Side-chain replacements in an antibody Fv against a mycobacterial YCII-related protein

A surface that mixes charged and nonpolar groups poses an awkward chemical problem: a binder must cover the greasy patches without stripping water from charges it cannot pair. This largely helical site, on a YCII-related domain-containing protein from Mycobacteriaceae, was such a surface. All structures and binding effects described here came from a structure prediction model, and none from a laboratory experiment.

Target sequence: MFLFRLIPPRADFAQTMTDIEQHTMHLHMTYWQELLAAGRVVVYGPVADPEGVWGLGVLRAADRAEALAIAEDDPSVRAGVNTFEVLEIMGGTTG

Starting Fv: VH: EVQLVESGGGLVQPGRSLRLSCTASGFTFSDYWMSWVRQAPGKGLEWVAEIRTEETNYHTEYAESVKGRFTISRDDSKSIVYLQMNSLRTEDTALYYCTRIPQKNRRPNSGGGLYMDVWGKGTTVTVSS VL: DIQMTQSPSSVSASVGDRVTITCRASQSVGFLLNWYQQKPGKAPKLLIYAASNLQSGVPSRFSGSGSGTDFTLTISSLQPEDFASYFCQQTSPRPSTFGGGTKVEME

Folding the sequences together gives this model.
Amino acid sequence: MFLFRLIPPRADFAQTMTDIEQHTMHLHMTYWQELLAAGRVVVYGPVADPEGVWGLGVLRAADRAEALAIAEDDPSVRAGVNTFEVLEIMGGTTG
Amino acid sequence: EVQLVESGGGLVQPGRSLRLSCTASGFTFSDYWMSWVRQAPGKGLEWVAEIRTEETNYHTEYAESVKGRFTISRDDSKSIVYLQMNSLRTEDTALYYCTRIPQKNRRPNSGGGLYMDVWGKGTTVTVSS
Amino acid sequence: DIQMTQSPSSVSASVGDRVTITCRASQSVGFLLNWYQQKPGKAPKLLIYAASNLQSGVPSRFSGSGSGTDFTLTISSLQPEDFASYFCQQTSPRPSTFGGGTKVEME
Repeated sequence: MFLFRLIPPRADFAQTMTDIEQHTMHLHMTYWQELLAAGRVVVYGPVADPEGVWGLGVLRAADRAEALAIAEDDPSVRAGVNTFEVLEIMGGTTG
Repeated sequence: EVQLVESGGGLVQPGRSLRLSCTASGFTFSDYWMSWVRQAPGKGLEWVAEIRTEETNYHTEYAESVKGRFTISRDDSKSIVYLQMNSLRTEDTALYYCTRIPQKNRRPNSGGGLYMDVWGKGTTVTVSS
Repeated sequence: DIQMTQSPSSVSASVGDRVTITCRASQSVGFLLNWYQQKPGKAPKLLIYAASNLQSGVPSRFSGSGSGTDFTLTISSLQPEDFASYFCQQTSPRPSTFGGGTKVEME
């Protein structure tokens, strides 16, 4: 399993999105809903971090290369609105 | 200077195979996604296939119209991208362009793959009985 | 698949004219839309990416606007070298698709 962290362009992004950014994040949400429906995601959602809201995804992928390809296809990443990290979850256990 | 030079086009009969090559120069080939776009005579542009970099184990995507018949591949040591075209049909007749797709900033955690900033001159494939 | 509808399919114009080309997506593409120019017998050339960003080396008379489903390419004062075909391209969702093109011709 792989951790996906979606990193906003600024700390108050969730509260200050422009119309263009809102359109982009709508496409982003649709993309992750499709991944969930396809069984590719364990969990995804916004994280209430005191230093600013960011996005979390836990991906079912065979290796880091597959997780990276999924992350690269995120519309918010492709548009350059957000950046990301992909990290392996060592020994992850699901409930 | 940045150049993409396609080759391998020709006249072939339906059902046959053809392999296109695209030789890249003037840039760090291994850092870029590459793709093929085709243009039927007097028609618009159609995306065909893309191939990414080593980081994704050269992840590929295909247009539905060519999936299962065409294979995109690359050789980073030679700076060449290939398109293997099997089971060719008359509707595959087109001018085939090799294209370069930049990655934004090249940092880990940076996005890209948005547009095709360099195009070759294309190579013509004619599929006719 | 996203269908991209360009209009007009052709336009006759004179040097110095303002030319406006539109592109409509069958569903929202955000701002993930590019514009390309293609001169007869030549490969396409990137003009504008992500709706409104001018590619390096492209003259400032070219501009792009729009988001969601409706996009516009504008040439503020047509030059002799701008007689060409213009194509829009959406790049998310997959597969990427192109508009049918708009031919800008000398009147």

Binder residues carry H: for the heavy chain or L: for the light chain, and unprefixed residues belong to the target. Numbering runs sequentially along each chain. Each mutant was compared with the baseline, the best design up to that point.

1. The interface after H:N57->Y was predicted to be far less stable. In CDR-H2, the asparagine had rested against target A65. The mutant could not be placed reliably on the target, so the idea that a large ring did not fit there remained an inference. The starting design stayed the baseline.

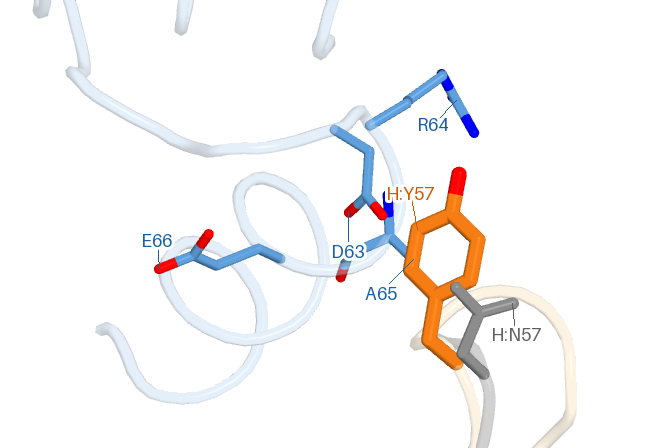
H:N57->Y is overlaid on the baseline pose near target D63, R64, A65 and E66, with the old side chain gray, the new one orange and target residues blue. Here and below, any dashes link polar atoms that lie close in one sampled model; a bond that most other predictions lack is treated as absent in the text.

2. With H:N109->F in place, the Fv was expected to bind far worse. This CDR-H3 asparagine had lain against target F84, with a hydrogen bond between their backbones. Phenylalanine might seem a natural partner for another aromatic ring, but no dependable binding geometry emerged, and it was dropped.

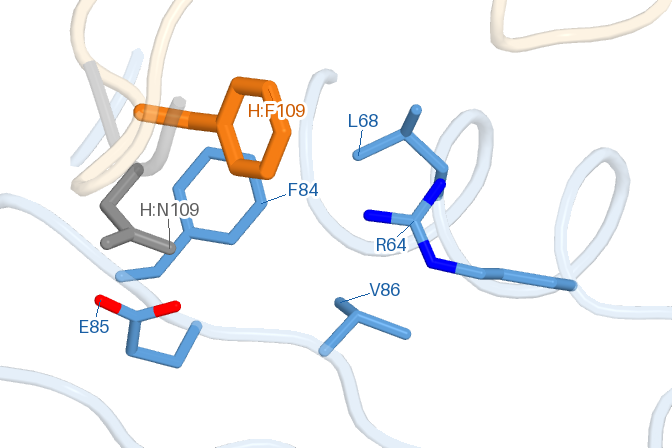
H:N109->F is shown with target R64, L68, F84, E85 and V86.

3. The prediction marked L:F31->T as strongly affinity-reducing. The CDR-L1 phenylalanine had covered a nonpolar patch formed by target I20, A79 and V81. Threonine, which left the docking uncertain, was probably too small and polar to span that patch. Phenylalanine was retained.

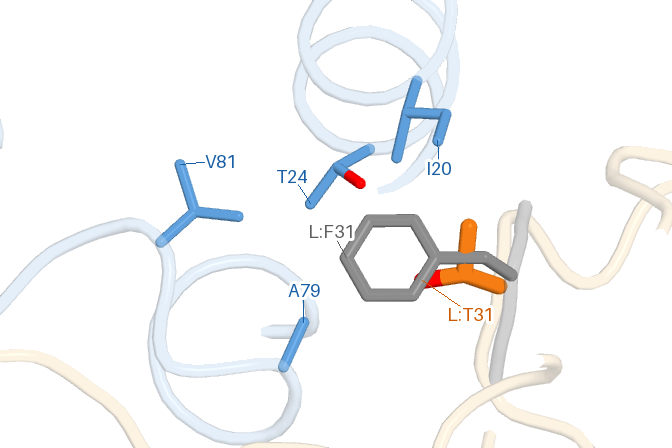
L:F31->T is overlaid on the baseline pose beside target I20, T24, A79 and V81.

4. Here H:T56->W sharply lowered predicted binding. The threonine in CDR-H2 had fitted against target L68 and A69, whereas tryptophan gave no trustworthy complex and was rejected. Its indole may have needed more room than this helix face allowed.

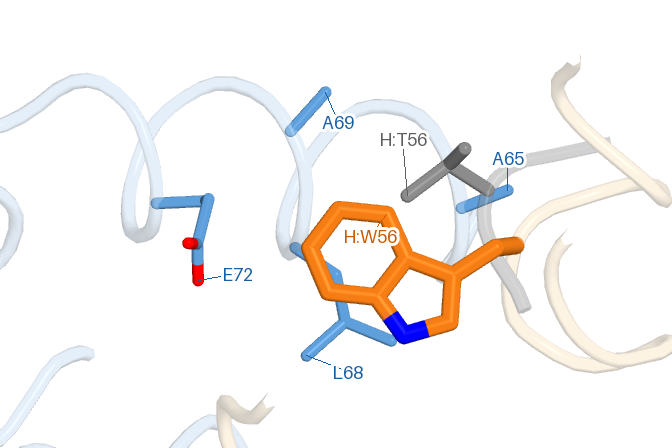
H:T56->W is shown with target A65, L68, A69 and E72.

5. The modelled interface after H:W33->H was less stable. The CDR-H1 tryptophan had leaned on target E72, and with histidine the binding arrangement became uncertain. A smaller, more polar ring presumably could not supply the same packing surface. Tryptophan stayed.

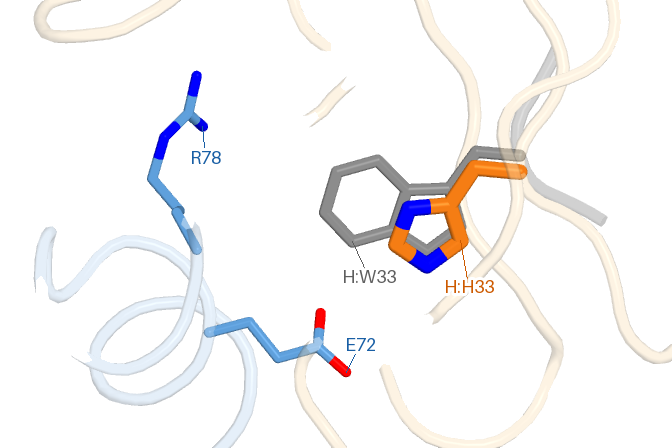
H:W33->H is shown with target E72 and R78.

6. With H:N109->L in place, the Fv was predicted to bind far worse. Like phenylalanine, leucine yielded no reliable complex in which to look for the F84 contacts, and it was discarded. A backbone hydrogen bond needs no particular side chain, so both results suggested that asparagine helped shape the loop or suited a partly exposed position.

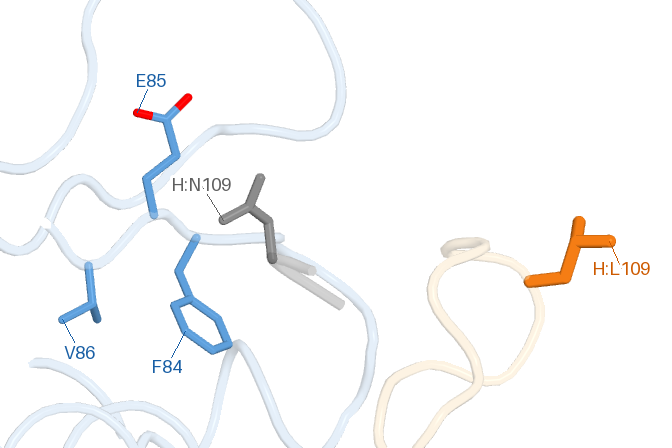
H:N109->L is overlaid on the baseline pose beside target F84, E85 and V86.

7. The replacement H:R52->N was computed to be strongly affinity-reducing. From CDR-H2, arginine had formed salt bridges with target E72 and D73 and a hydrogen bond to the A69 backbone. The mutant had no well-defined placement, plausibly because asparagine lacked both the reach and the charge for this acidic patch. Arginine was kept.

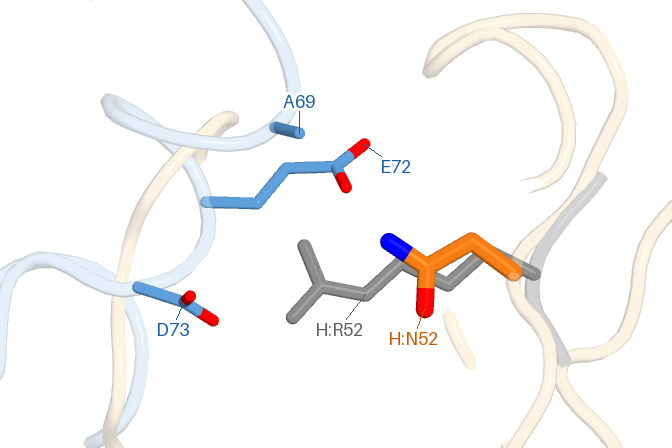
H:R52->N is overlaid on the baseline pose beside target A69, E72 and D73.

8. Here H:T56->I greatly lowered modelled binding. Isoleucine preserved threonine's branching but exchanged its hydroxyl for a larger, nonpolar group, and no credible fit against target L68 and A69 resulted. Together with tryptophan, this suggested a need for something small or polar. The baseline was unchanged.

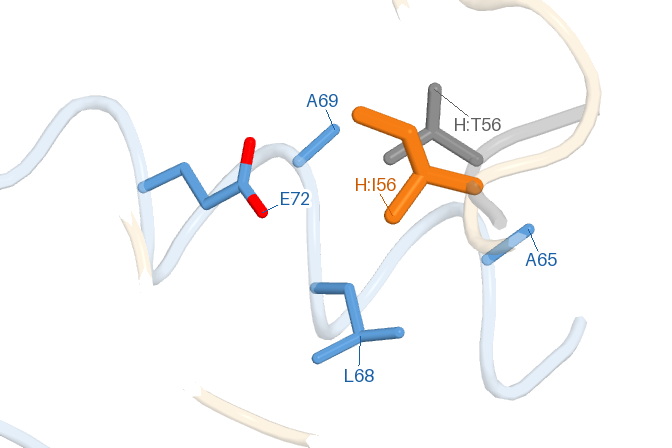
H:T56->I is shown with target A65, L68, A69 and E72.

9. The interface after L:S96->Y was predicted to be far more stable. The CDR-L3 serine had made no consistent target contact, while tyrosine reached R78 with a hydrogen bond. The Fv also shifted. H:N109 left F84 for a backbone hydrogen bond with G80, H:P108 settled against P9, and the hydrogen bond from H:G113 to R78 became one between backbones. The gain may have reflected both the new bond and this rearrangement. The mutant became the baseline.

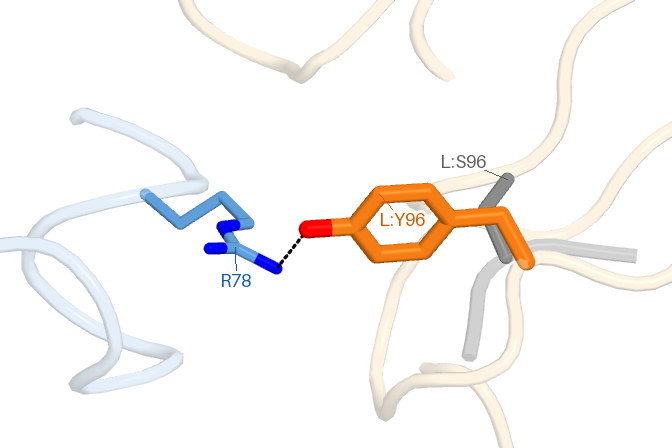
L:S96->Y is shown with target R78.

10. With H:R52->H in place, the Fv was expected to bind far worse. Arginine had still engaged target A69, E72 and D73, although it sat near the like charge of R78. Histidine, short and mostly neutral, gave no convincing complex and was set aside. As with asparagine, losing the salt bridges was the likely cost.

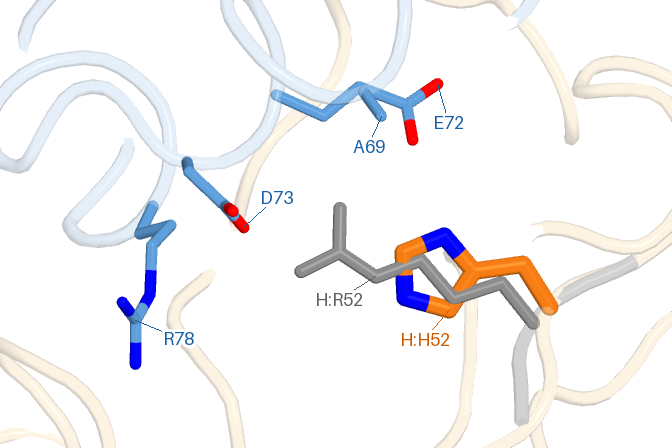
H:R52->H is shown with target A69, E72, D73 and R78.

11. The prediction classed L:G30->Y as strongly affinity-reducing. The CDR-L1 glycine had only grazed target H23 and L27, and tyrosine packed against both. In CDR-H3, H:S110 gained a backbone hydrogen bond with G80, but R78 lost its backbone bond to H:G113 and its packing with H:L114. The added bulk may have unseated the Fv around R78, so glycine remained.

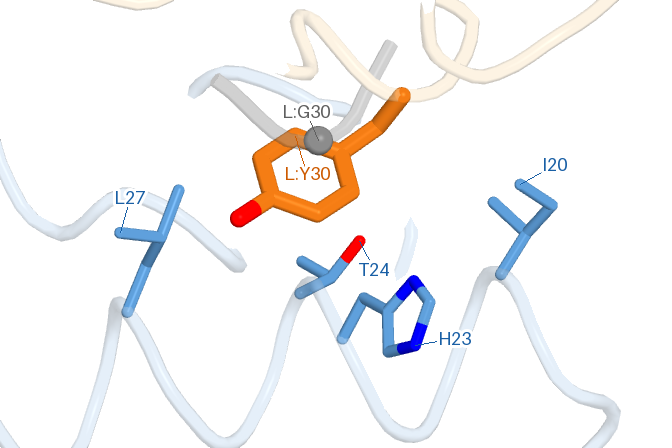
L:G30->Y is shown with target I20, H23, T24 and L27.

12. Here L:P93->R raised predicted binding. Proline in CDR-L3 had no lasting contact with the target, whereas arginine formed a salt bridge with E34. That charge pair apparently outweighed the loss of a hydrogen bond from the L:S92 backbone to R78. The replacement joined L:Y96 in the baseline.

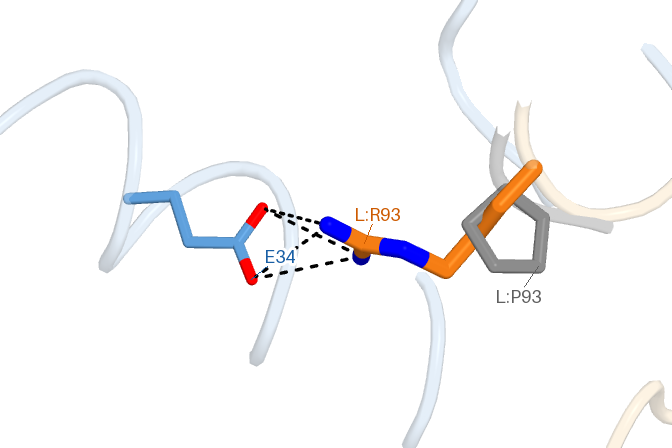
L:P93->R is shown with target E34.

13. The computed interface after H:L114->D was far less stable. The CDR-H3 leucine had packed against target R78, and aspartate made a salt bridge with it instead. H:R52 no longer lay near the like charge of R78, but packing was lost between L:L32 and R78 and between H:R106 and F84. The salt bridge probably could not repay the lost nonpolar cover and the cost of dehydrating a carboxylate. Leucine stayed.

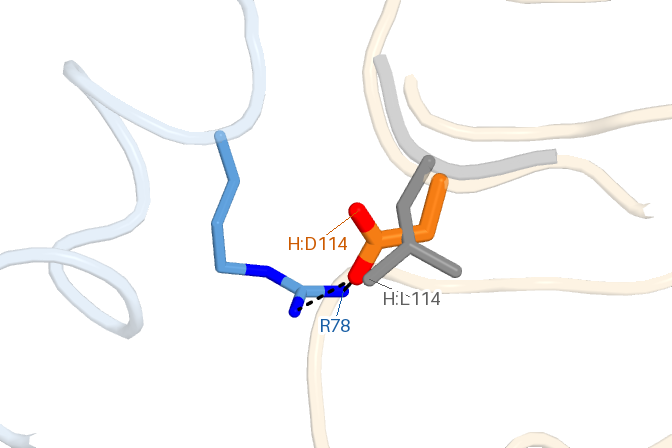
H:L114->D is shown with target R78.

14. With L:Y96->Q in place, the Fv was predicted to bind far worse. Glutamine merely brushed target R78, to which tyrosine had hydrogen-bonded. The backbone bond of H:G113 moved from R78 to A79, H:R106 left F84, and L:R94 packed against D73 while no longer lying near R78. Polarity alone seemed no substitute for the reach and rigidity of tyrosine, which was retained.

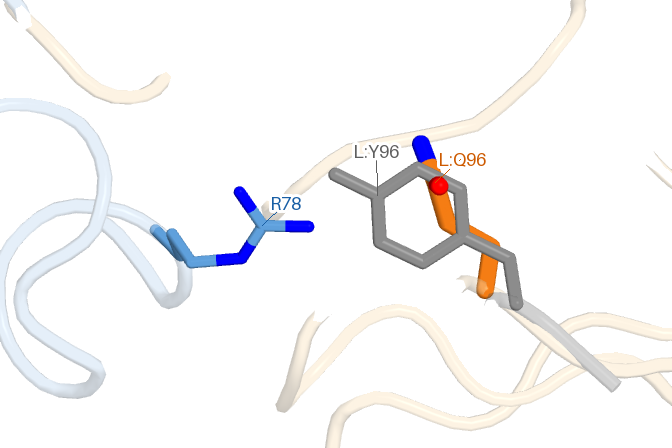
L:Y96->Q is shown with target R78.

15. The replacement L:R93->K was modelled as roughly affinity-neutral. Lysine preserved the salt bridge with target E34, suggesting that a long, positive side chain mattered more than arginine's particular shape. The baseline kept arginine.

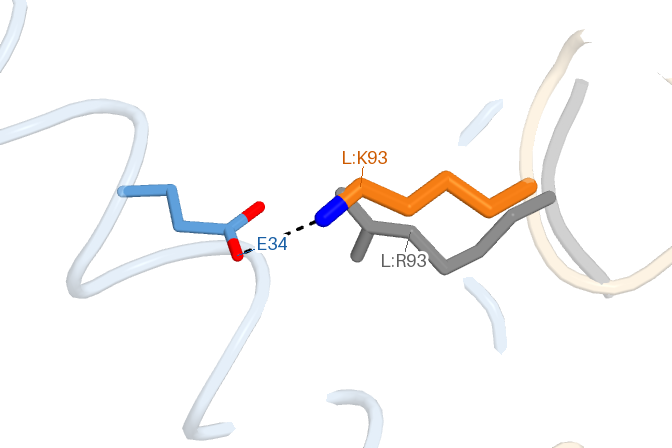
L:R93->K is shown with target E34.

16. Here L:S92->L raised computed binding. The CDR-L3 serine had scarcely reached target L27 and R78, while leucine nestled against L27 and P75. Covering this nonpolar patch plausibly outweighed the packing lost between H:T56 and A69 and between H:R106 and F84. Leucine was carried into the baseline.

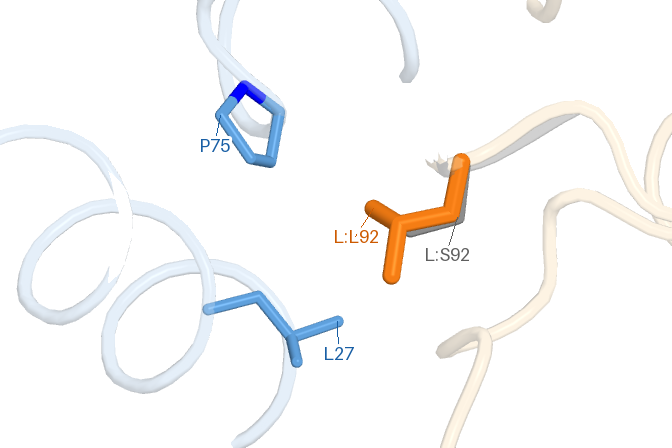
L:S92->L is shown with target L27 and P75.

17. The interface after L:Y96->D was predicted to be less stable. Aspartate replaced tyrosine's hydrogen bond to target R78 with a salt bridge. H:P108 and H:N109 gained packing against P9, and the L:L92 backbone bonded to R78, but H:G113 lost its backbone bond with R78. That bond had also been absent with serine and glutamine, hinting that tyrosine helped align R78 with CDR-H3. Tyrosine stayed.

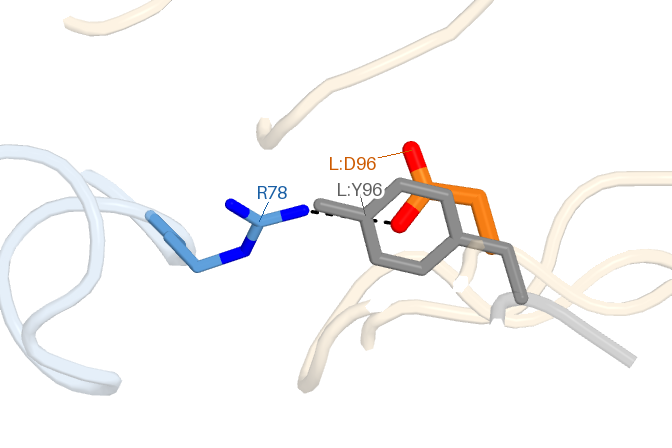
L:Y96->D is shown with target R78.

18. With H:R106->K in place, the Fv was expected to bind about as well as before. This CDR-H3 arginine had only skimmed target V77, and lysine made no persistent contact. Little seemed to be at stake in a charge-preserving exchange at the rim, and the baseline stood.

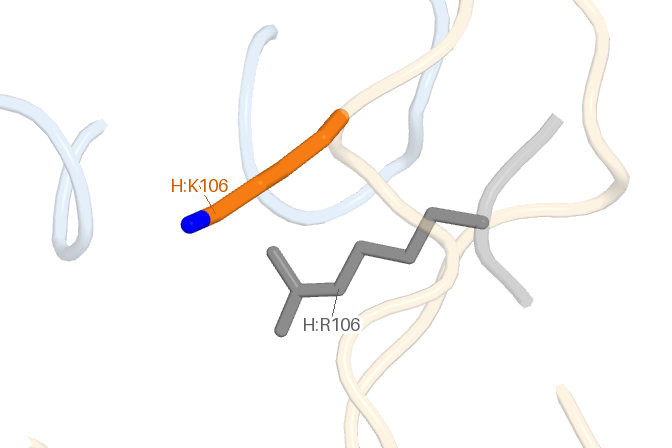
H:R106->K is shown with the baseline overlaid on the mutant's pose and no target residue near enough to draw.

The best design overall combined L:S96->Y, L:P93->R and L:S92->L, all in CDR-L3. It was predicted to bind far better than the starting Fv, and its interface was modelled with confidence.

Final Fv: VH: EVQLVESGGGLVQPGRSLRLSCTASGFTFSDYWMSWVRQAPGKGLEWVAEIRTEETNYHTEYAESVKGRFTISRDDSKSIVYLQMNSLRTEDTALYYCTRIPQKNRRPNSGGGLYMDVWGKGTTVTVSS VL: DIQMTQSPSSVSASVGDRVTITCRASQSVGFLLNWYQQKPGKAPKLLIYAASNLQSGVPSRFSGSGSGTDFTLTISSLQPEDFASYFCQQTLRRPYTFGGGTKVEME

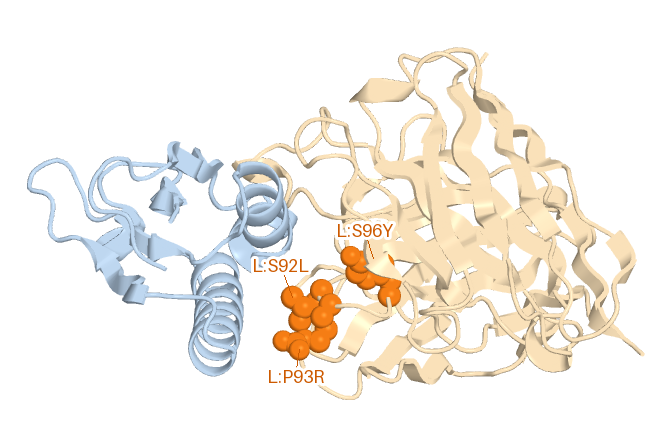
The final complex is shown with the target pale blue, the binder pale orange and the side chains that differ from the start as orange spheres.

The predictions favored a binder that surrounded target R78, with tyrosine at L:96, leucine packing from H:114 and L:32, and backbone hydrogen bonds from H:G113 and L:T91. They favored long, positive side chains opposite the target's acids: arginine at H:52 for E72 and D73, supported by L:R94, and arginine or lysine at L:93 for E34. Packing was best served by phenylalanine at L:31 against I20 and A79, leucine at L:92 against L27 and P75, and tryptophan at H:33 against E72.

The same predictions argued against shrinking those aromatic rings, shortening H:R52, or placing larger or greasier side chains at L:G30, H:T56, H:N57 and H:N109. They also disfavored aspartate at H:114 or L:96, where a salt bridge to R78 was predicted to be worth less than the packing or hydrogen bond it replaced.